# Nanobody design against a TusE/DsrC/DsvC family sulfur relay protein

The target, a TusE/DsrC/DsvC family sulfur relay protein from Thermanaerosceptrum fracticalcis: MAMARMDREGYLVDWSEWDEEVAQVLARDEGIEHLTEKHWLVISFIRNYYEDFQQIPSLRKICTHTGLNTLEIYRLFPSGPVRGPCRIAGLSSLSGC

The starting nanobody, numbered sequentially along its chain: QVQLVESGGGLVQAGDSLRLSCAASGRISGGVVIGWFRQALGKEREFVAVIVWNNGKTYYTDSVKGRFTISRDNAKNTVYLQMNSLKPEDTAVYYCARGIYLGPEALPRPEGYDYWGQGTQVTVSS

The two are predicted to dock like this:
């Protein structure tokens, strides 16, 4: 798999280049060795939400729709419960990450 | 509210081809997967093929690789399973299924799919 382009802050430049392998690269940079099903539940929710609303969901919305509590999400994403999974989902600071 | 309607099943001879269709209602976001499972009489439901809506990437169980092709028509919200070189062991009820993408390890597991069609019978005689 070819390296997708990242900006200076480590965000994916081109949304259309995102795939599961790009997500794994971003996750490893975030200190996550392996994306589990719970990780994917959050990541996929964020991507689907953004496609529907062109906005990043709040932490409360993430918890409500995934069934995970805030502690679980903090444990899954060490860099932050919204910022971490938002970046891994291929969204940037311009999207509100 | 999500409905999946399969069609295209039937009785064919070994070596024939058949195309199954799955018409999906509702919005299909990129983090959705839609695929096919099959269940032969007296056996457990088994994974056949899946397409990841985000990028169109496809996955197949080993026994159908090279013979079956999953594809989609975004305009019609429809997923197809083209089944070539059919064998008697392909005889089963084929189910269309939809779920959220939960990573590659979840793709072959029926438990990762929230919505299922009613199924369509495929019978391959020798």
């Amino acid at each position: 798999m070819a390296m997708a382009r990242m900006d200076r802050e480590g965000y994916l430049v081109d949304w259309s280049e995102w795939d599961e392998e790009v997500a794994q690269v971003l996750a490893r940079d975030e200190g996550i060795e392996h994306l589990t099903e719970k990780h994917w539940l959050v990541i996929s929710f964020i991507r689907n939400y953004y496609e529907d609303f062109q906005q990043i969901p709040s932490l409360r919305k993430i918890c409500t729709h995934t069934g995970l509590n805030t502690l679980e999400i903090y444990r899954l994403f060490p860099s932050g419960p919204v910022r971490g999974p938002c970046r891994i989902a291929g969204l940037s600071s311009l999207s509100g990450c | 509210q999500v409905q999946l309607v399969e069609s295209g099943g039937g009785l064919v001879q070994a070596g024939d081809s058949l195309r199954l269709s799955c018409a999906a209602s509702g919005r299909i976001s990129g983090g959705v997967v839609i695929g096919w499972f099959r269940q032969a009489l007296g056996k457990e439901r088994e994974f056949v093929a899946v397409i990841v809506w985000n990028n169109g990437k496809t996955y197949y169980t080993d026994s159908v690789k090279g013979r079956f092709t999953i594809s989609r028509d975004n305009a019609k919200n429809t997923v197809y399973l083209q089944m070539n070189s059919l064998k008697p062991e392909d005889t089963a009820v084929y189910y269309c299924a939809r779920g959220i993408y939960l990573g590659p390890e979840a793709l072959p597991r029926p438990e990762g799919y929230d919505y299922w069609g009613q199924g369509t019978q495929v019978t391959v005689s020798s």

All structures and binding effects described here were predicted by computation, and none was measured in a laboratory.

## CDR3 at the target's Trp40 and Leu41

The first candidate changed the binder's Tyr101 to Phe. This CDR3 tyrosine lay against the target's Trp40 and hydrogen-bonded to Ser44 through its backbone. The change was predicted to be tolerated, and the starting sequence remained the working design. Phenylalanine kept those contacts and also touched the target's Glu20. It is tyrosine without the hydroxyl, so the ring was probably the useful part.

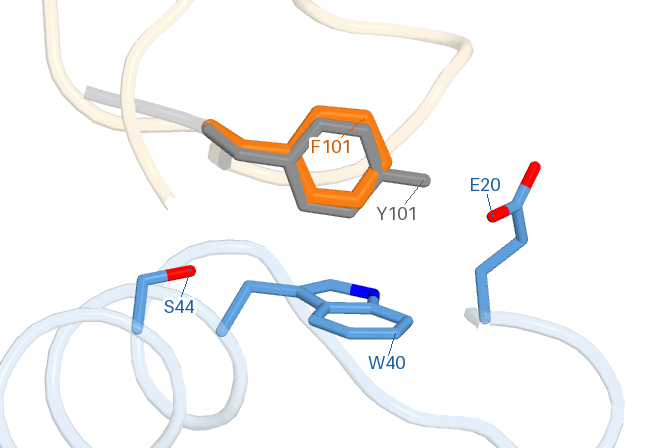
Tyr101 to Phe, with the old side chain in gray, the new one in orange and the target's Glu20, Trp40 and Ser44 in blue. Only one of the repeated predictions is pictured each time, with dashes for its possible hydrogen bonds; the discussion ignores those that don't recur across predictions.

The next candidate changed the neighboring Leu102 to Phe, where leucine had made a nonpolar contact with the target's Leu41. Predicted binding was greatly reduced. No reliable bound arrangement emerged, so there were no new contacts to inspect. Both residues are hydrophobic, but a broad, rigid ring may not have fitted where a branched side chain did.

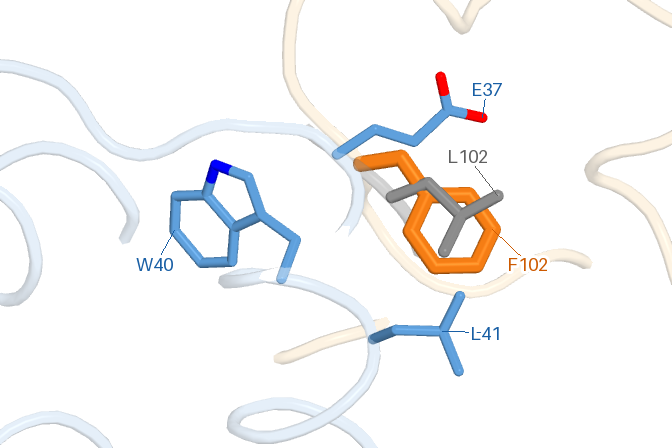
Leu102 to Phe, beside the target's Glu37, Trp40 and Leu41.

## CDR1 and CDR3 along the helical surface

In CDR1, Arg27 formed a salt bridge with the target's Asp52. Changing Arg27 to Val was predicted to be damaging. Valine made no lasting contact with the target, presumably because it had neither the reach nor the positive charge to engage this acidic patch.

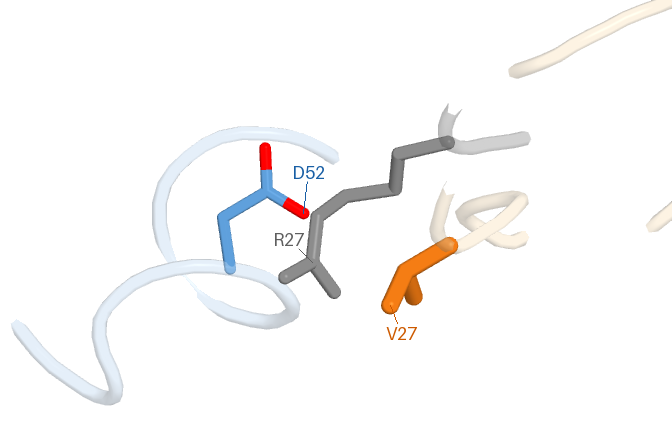
Arg27 to Val, shown with the target's Asp52.

Another candidate changed Tyr101 to Thr, replacing the CDR3 ring that rested on the target's Trp40 next to the backbone bond to Ser44. The change was predicted to be severely damaging, and the nanobody could not be placed with any certainty. Any residue here could in principle supply the backbone bond. Read alongside the phenylalanine result, the loss suggested that a small polar side chain could not stand in for the ring.

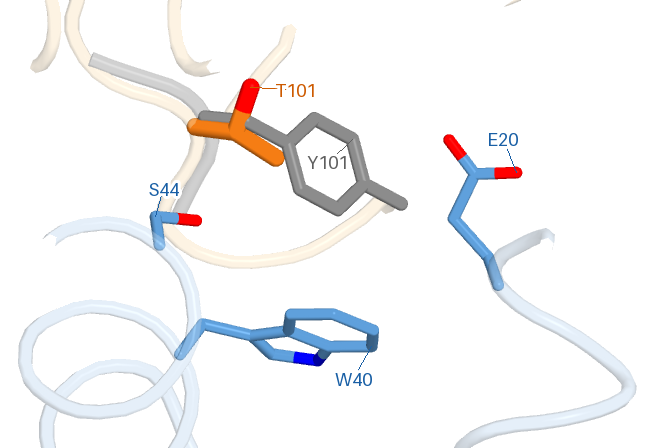
Tyr101 to Thr, laid onto the earlier design's pose, with the target's Glu20, Trp40 and Ser44.

Back in CDR1, Val32 only grazed the target's Asn48. With Val32 changed to Thr, predicted binding was improved, and this candidate became the working design. Threonine made equally faint contact, while the binder's Arg27 now lay against the target's Glu51 and formed a salt bridge with it. Threonine resembles valine with a hydroxyl in place of a methyl group, which may have suited the polar surroundings, but its own contacts did not explain the gain.

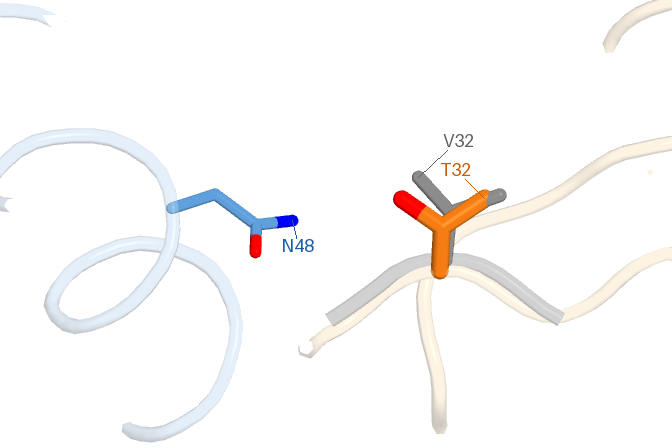
Val32 to Thr, near the target's Asn48.

## Polar and nonpolar contacts across the CDR loops

The CDR2 residue Asn54 sat against Trp18, in a loop of the target, and hydrogen-bonded to its backbone. Changing Asn54 to Ser reduced predicted binding. Serine still touched Trp18 but bonded to the target's Glu20 instead. The binder's Asn55 gained contact with Asp19, and its Lys57 a salt bridge with Glu21. Meanwhile, the binder's Ser29, Ile100 and Ala106 lost contacts with the target's Asp52, Leu41 and Glu37, respectively. The shorter side chain probably could not reach the Trp18 backbone, and the new contacts apparently did not compensate.

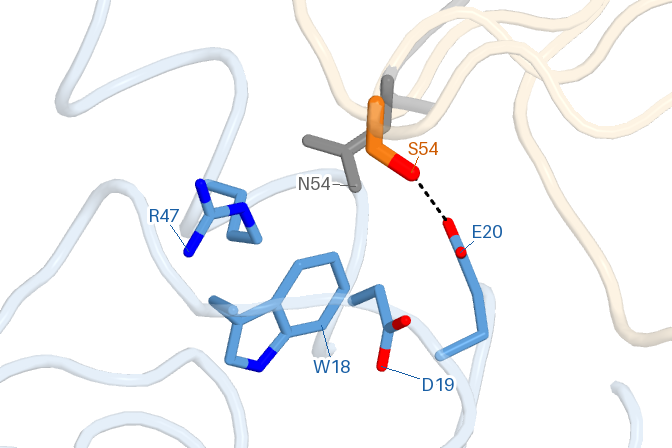
Asn54 to Ser, among the target's Trp18, Asp19, Glu20 and Arg47.

In CDR3, a candidate changed Leu102 to Trp, again at the contact with the target's Leu41. This was predicted to be highly damaging and gave no dependable model of the complex. Tryptophan is bulkier still than phenylalanine, so the result supported the idea of limited room here.

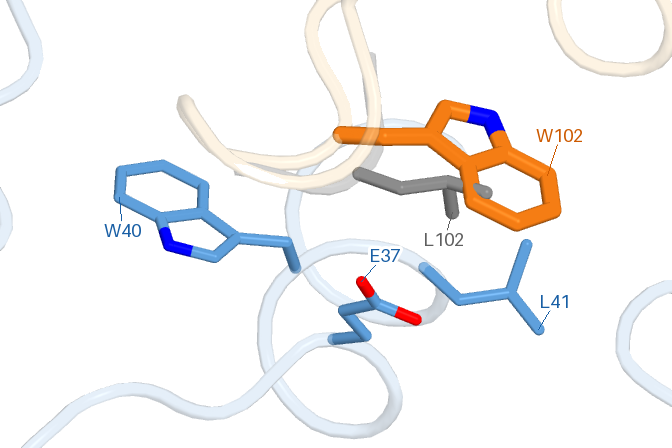
Leu102 to Trp, with the target's Glu37, Trp40 and Leu41.

Gly30 in CDR1 had only its backbone to offer, and this hydrogen-bonded to the target's Glu51. When Gly30 was changed to Arg, predicted binding was reduced. Arginine kept the bond and lay against Glu51, but formed no salt bridge despite the opposite charges. The binder also lost hydrogen bonds from Arg27 to the target's Glu51 backbone and from Ser29 to Asp52, along with Ile100's contact with Phe45. The long side chain may have displaced its neighbors.

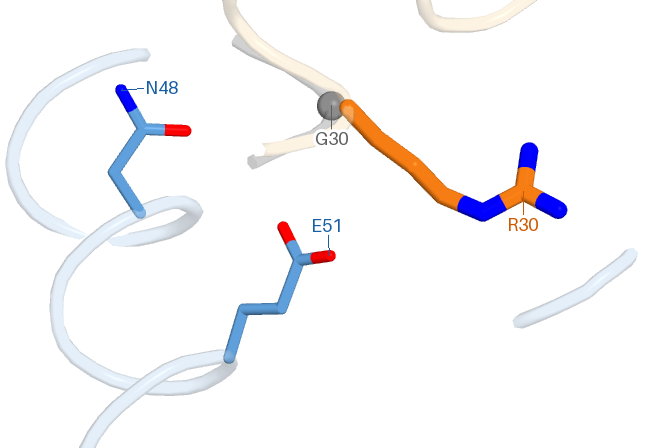
Gly30 to Arg, beside the target's Asn48 and Glu51.

The following candidate changed Asn55 to Tyr in CDR2, where asparagine had hydrogen-bonded to the target's Glu20. It was predicted to be damaging. Tyrosine also bonded to Glu20 and spread across the target's Trp18, Asp19 and Glu20. However, the binder's Asn54 no longer leaned on Trp18, and its Arg27 lost the packing and salt bridge with Glu51. The ring seemed to win local contact at the cost of the wider fit.

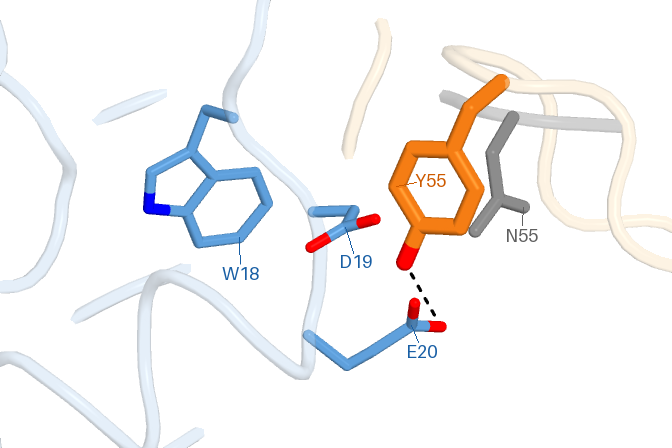
Asn55 to Tyr, with the target's Trp18, Asp19 and Glu20.

Gly103 in CDR3 just brushed the target's Trp40. Changing Gly103 to Leu sharply reduced predicted binding and left the nanobody's placement uncertain. Glycine needs little room and permits backbone angles that other residues resist. Either property could have mattered, so faint contact was no guarantee of free space.

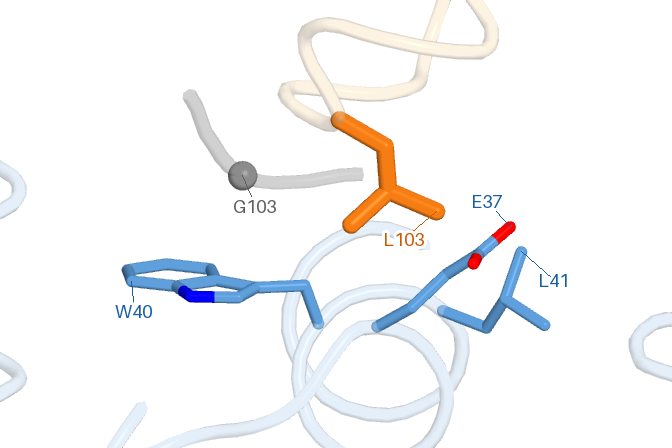
Gly103 to Leu, near the target's Glu37, Trp40 and Leu41.

A further CDR2 candidate changed Asn54 to Ile, at the residue that both touched the target's Trp18 and bonded to its backbone. Predicted binding was reduced. Isoleucine stayed against Trp18, but its hydrocarbon side chain could not make the hydrogen bond, and the binder's Ser29 again lost its bond to the target's Asp52. As with serine, touching Trp18 did not appear to be enough.

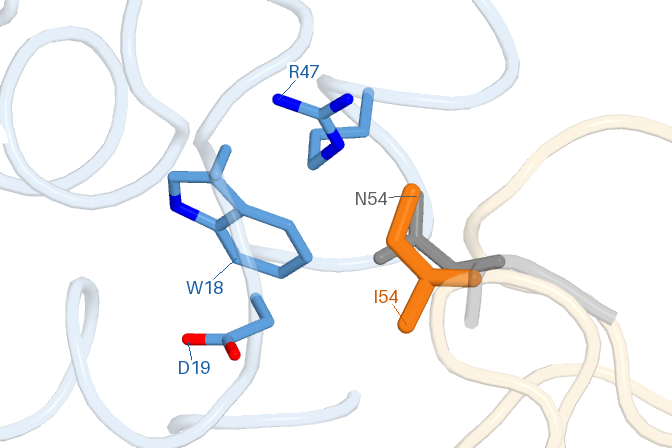
Asn54 to Ile, shown with the target's Trp18, Asp19 and Arg47.

## CDR3 around the target's Ser44

In the working design, Tyr101 rested on the target's Glu20 as well as Trp40, with its backbone bonded to Ser44. Changing Tyr101 to Trp was predicted to be strongly damaging. Tryptophan kept all of these contacts, and the losses came in the other loops: the binder's Ser29, Asn54 and Asn55 gave up interactions with the target's Asp52, Trp18 and Glu20, respectively. The larger double ring may have shifted the whole nanobody. With phenylalanine tolerated and threonine damaging, a single six-membered ring looked like the best fit.

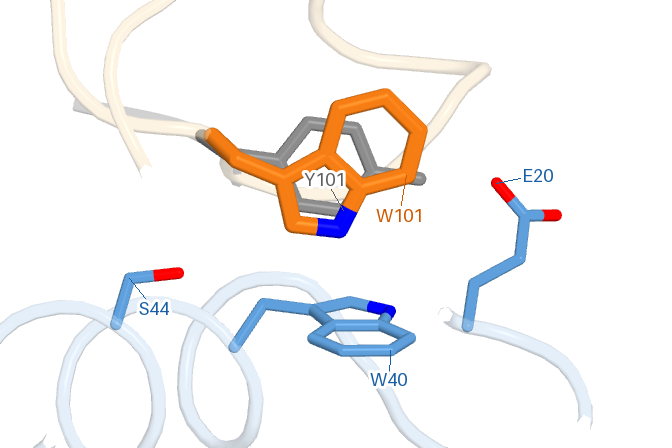
Tyr101 to Trp, with the target's Glu20, Trp40 and Ser44.

The adjacent Ile100 lay across the target's Leu41, Ser44 and Phe45. A candidate changing Ile100 to Tyr was predicted to be advantageous and became the working design, with Thr32 retained. Tyrosine covered the same residues and extended to the target's Asn48. In CDR1, Ser29 came into contact with the target's Glu51, and Thr32 now hydrogen-bonded to Asn48, which the original valine side chain could not have done. A ring with a polar tip plausibly suited a helical surface running from hydrophobic to polar residues.

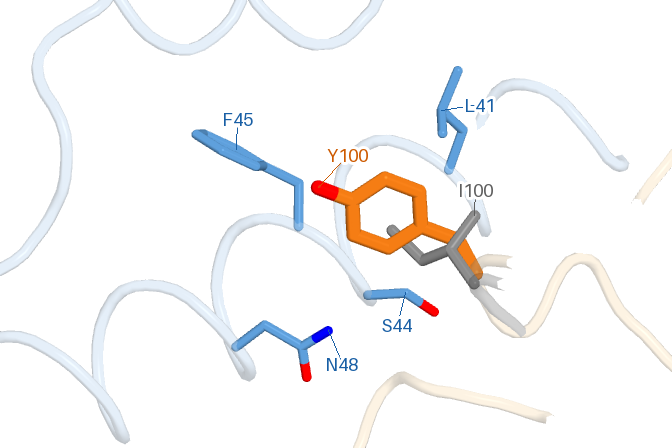
Ile100 to Tyr, against the target's Leu41, Ser44, Phe45 and Asn48.

## The surroundings of the target's Arg47 and Leu41

The change of Asn54 to Ser was then tried in this working design, where the CDR2 asparagine touched the target's Trp18 and hydrogen-bonded to both its backbone and Arg47. It was again predicted to be damaging. Serine kept only the packing against Trp18. Every replacement at this position had lost the bond to the Trp18 backbone, which pointed to the reach and polarity of asparagine's amide.

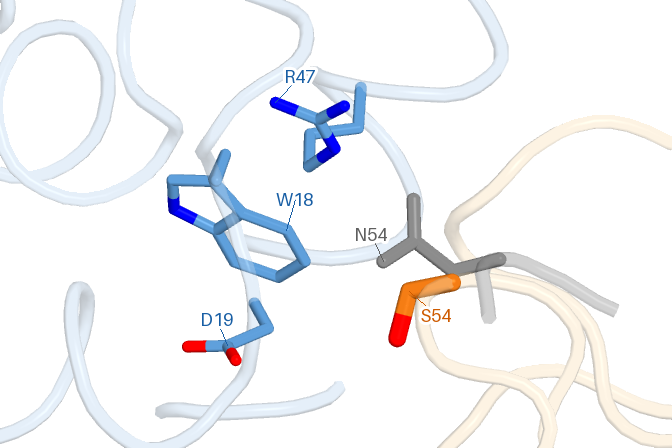
Asn54 to Ser, beside the target's Trp18, Asp19 and Arg47.

In CDR1, a candidate changed Gly30 to Ser, at the backbone bond to the target's Glu51. Predicted binding was improved, and the change joined Thr32 and Tyr100 in the working design. Serine preserved the backbone bond and added side-chain hydrogen bonds to the target's Arg47 and Glu51. A hydroxyl can both donate and accept, which suits oppositely charged partners, and serine was probably small enough to avoid the disturbance seen with arginine.

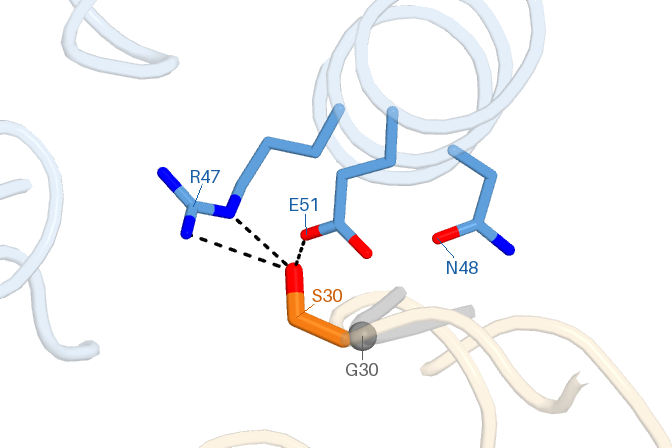
Gly30 to Ser, with the target's Arg47, Asn48 and Glu51.

Leu102 in CDR3 now touched the target's Glu37 as well as Leu41. Changing Leu102 to Tyr greatly reduced predicted binding, and no trustworthy bound structure was obtained. All the aromatic replacements here had fared alike, with or without a polar group, making size and shape the likeliest cause.

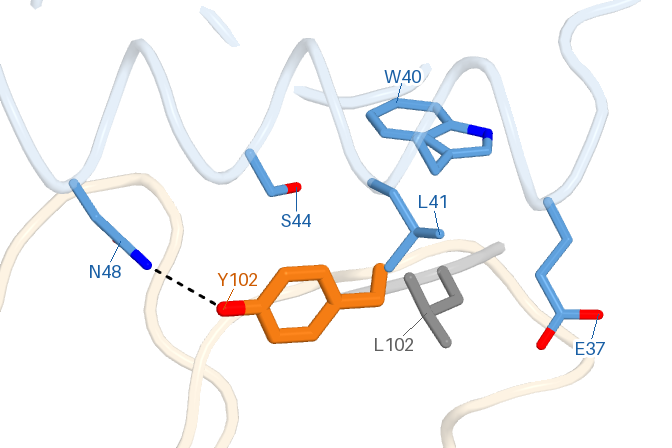
Leu102 to Tyr, near the target's Glu37, Trp40, Leu41, Ser44 and Asn48.

## The whole interface

The best design combined Val32 to Thr, Ile100 to Tyr and Gly30 to Ser. Its predicted binding was greatly improved over the start, and its interface was modelled with confidence.

Its sequence was: QVQLVESGGGLVQAGDSLRLSCAASGRISSGTVIGWFRQALGKEREFVAVIVWNNGKTYYTDSVKGRFTISRDNAKNTVYLQMNSLKPEDTAVYYCARGYYLGPEALPRPEGYDYWGQGTQVTVSS

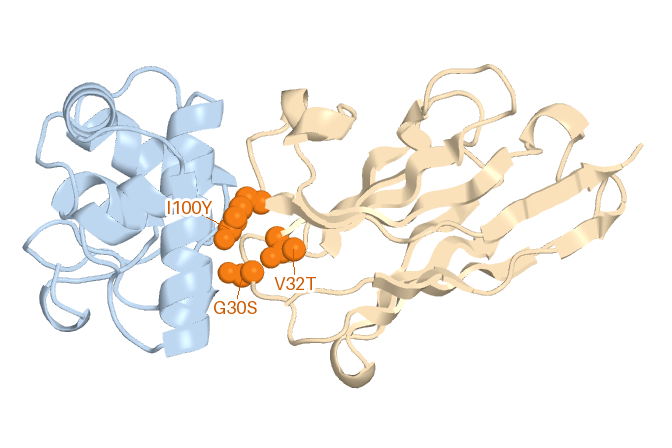
The final complex, with the target in pale blue, the binder in pale orange and the side chains that differ from the start as orange spheres.

## What the predictions favored on this target

CDR3 carried the nonpolar center of the interface. The predictions favored tyrosine at binder position 100 across the target's Leu41, Ser44, Phe45 and Asn48, tyrosine or phenylalanine at 101 against Trp40, leucine at 102 beside Leu41, and glycine at 103. The binder's Ala106 and Arg109 met the target's Glu37 through packing and a salt bridge, though neither was varied.

Around that center, the predictions favored compact polar residues. In CDR1, Ser29, Ser30, the Gly31 backbone and Thr32 hydrogen-bonded to the target's Arg47, Asn48, Glu51 and Asp52. Arginine was preferred to valine at binder position 27, although it was not among the contacts of the final model. In CDR2, asparagines at 54 and 55 suited the target's Trp18 backbone and Glu20.

The predictions argued against aromatic rings at binder position 102, threonine or tryptophan at 101, leucine at 103, serine or isoleucine at 54, and bulky residues at 30 and 55. Added size was favored where it extended an existing contact, as at position 100, and disfavored where it cost the other loops their hold on the target.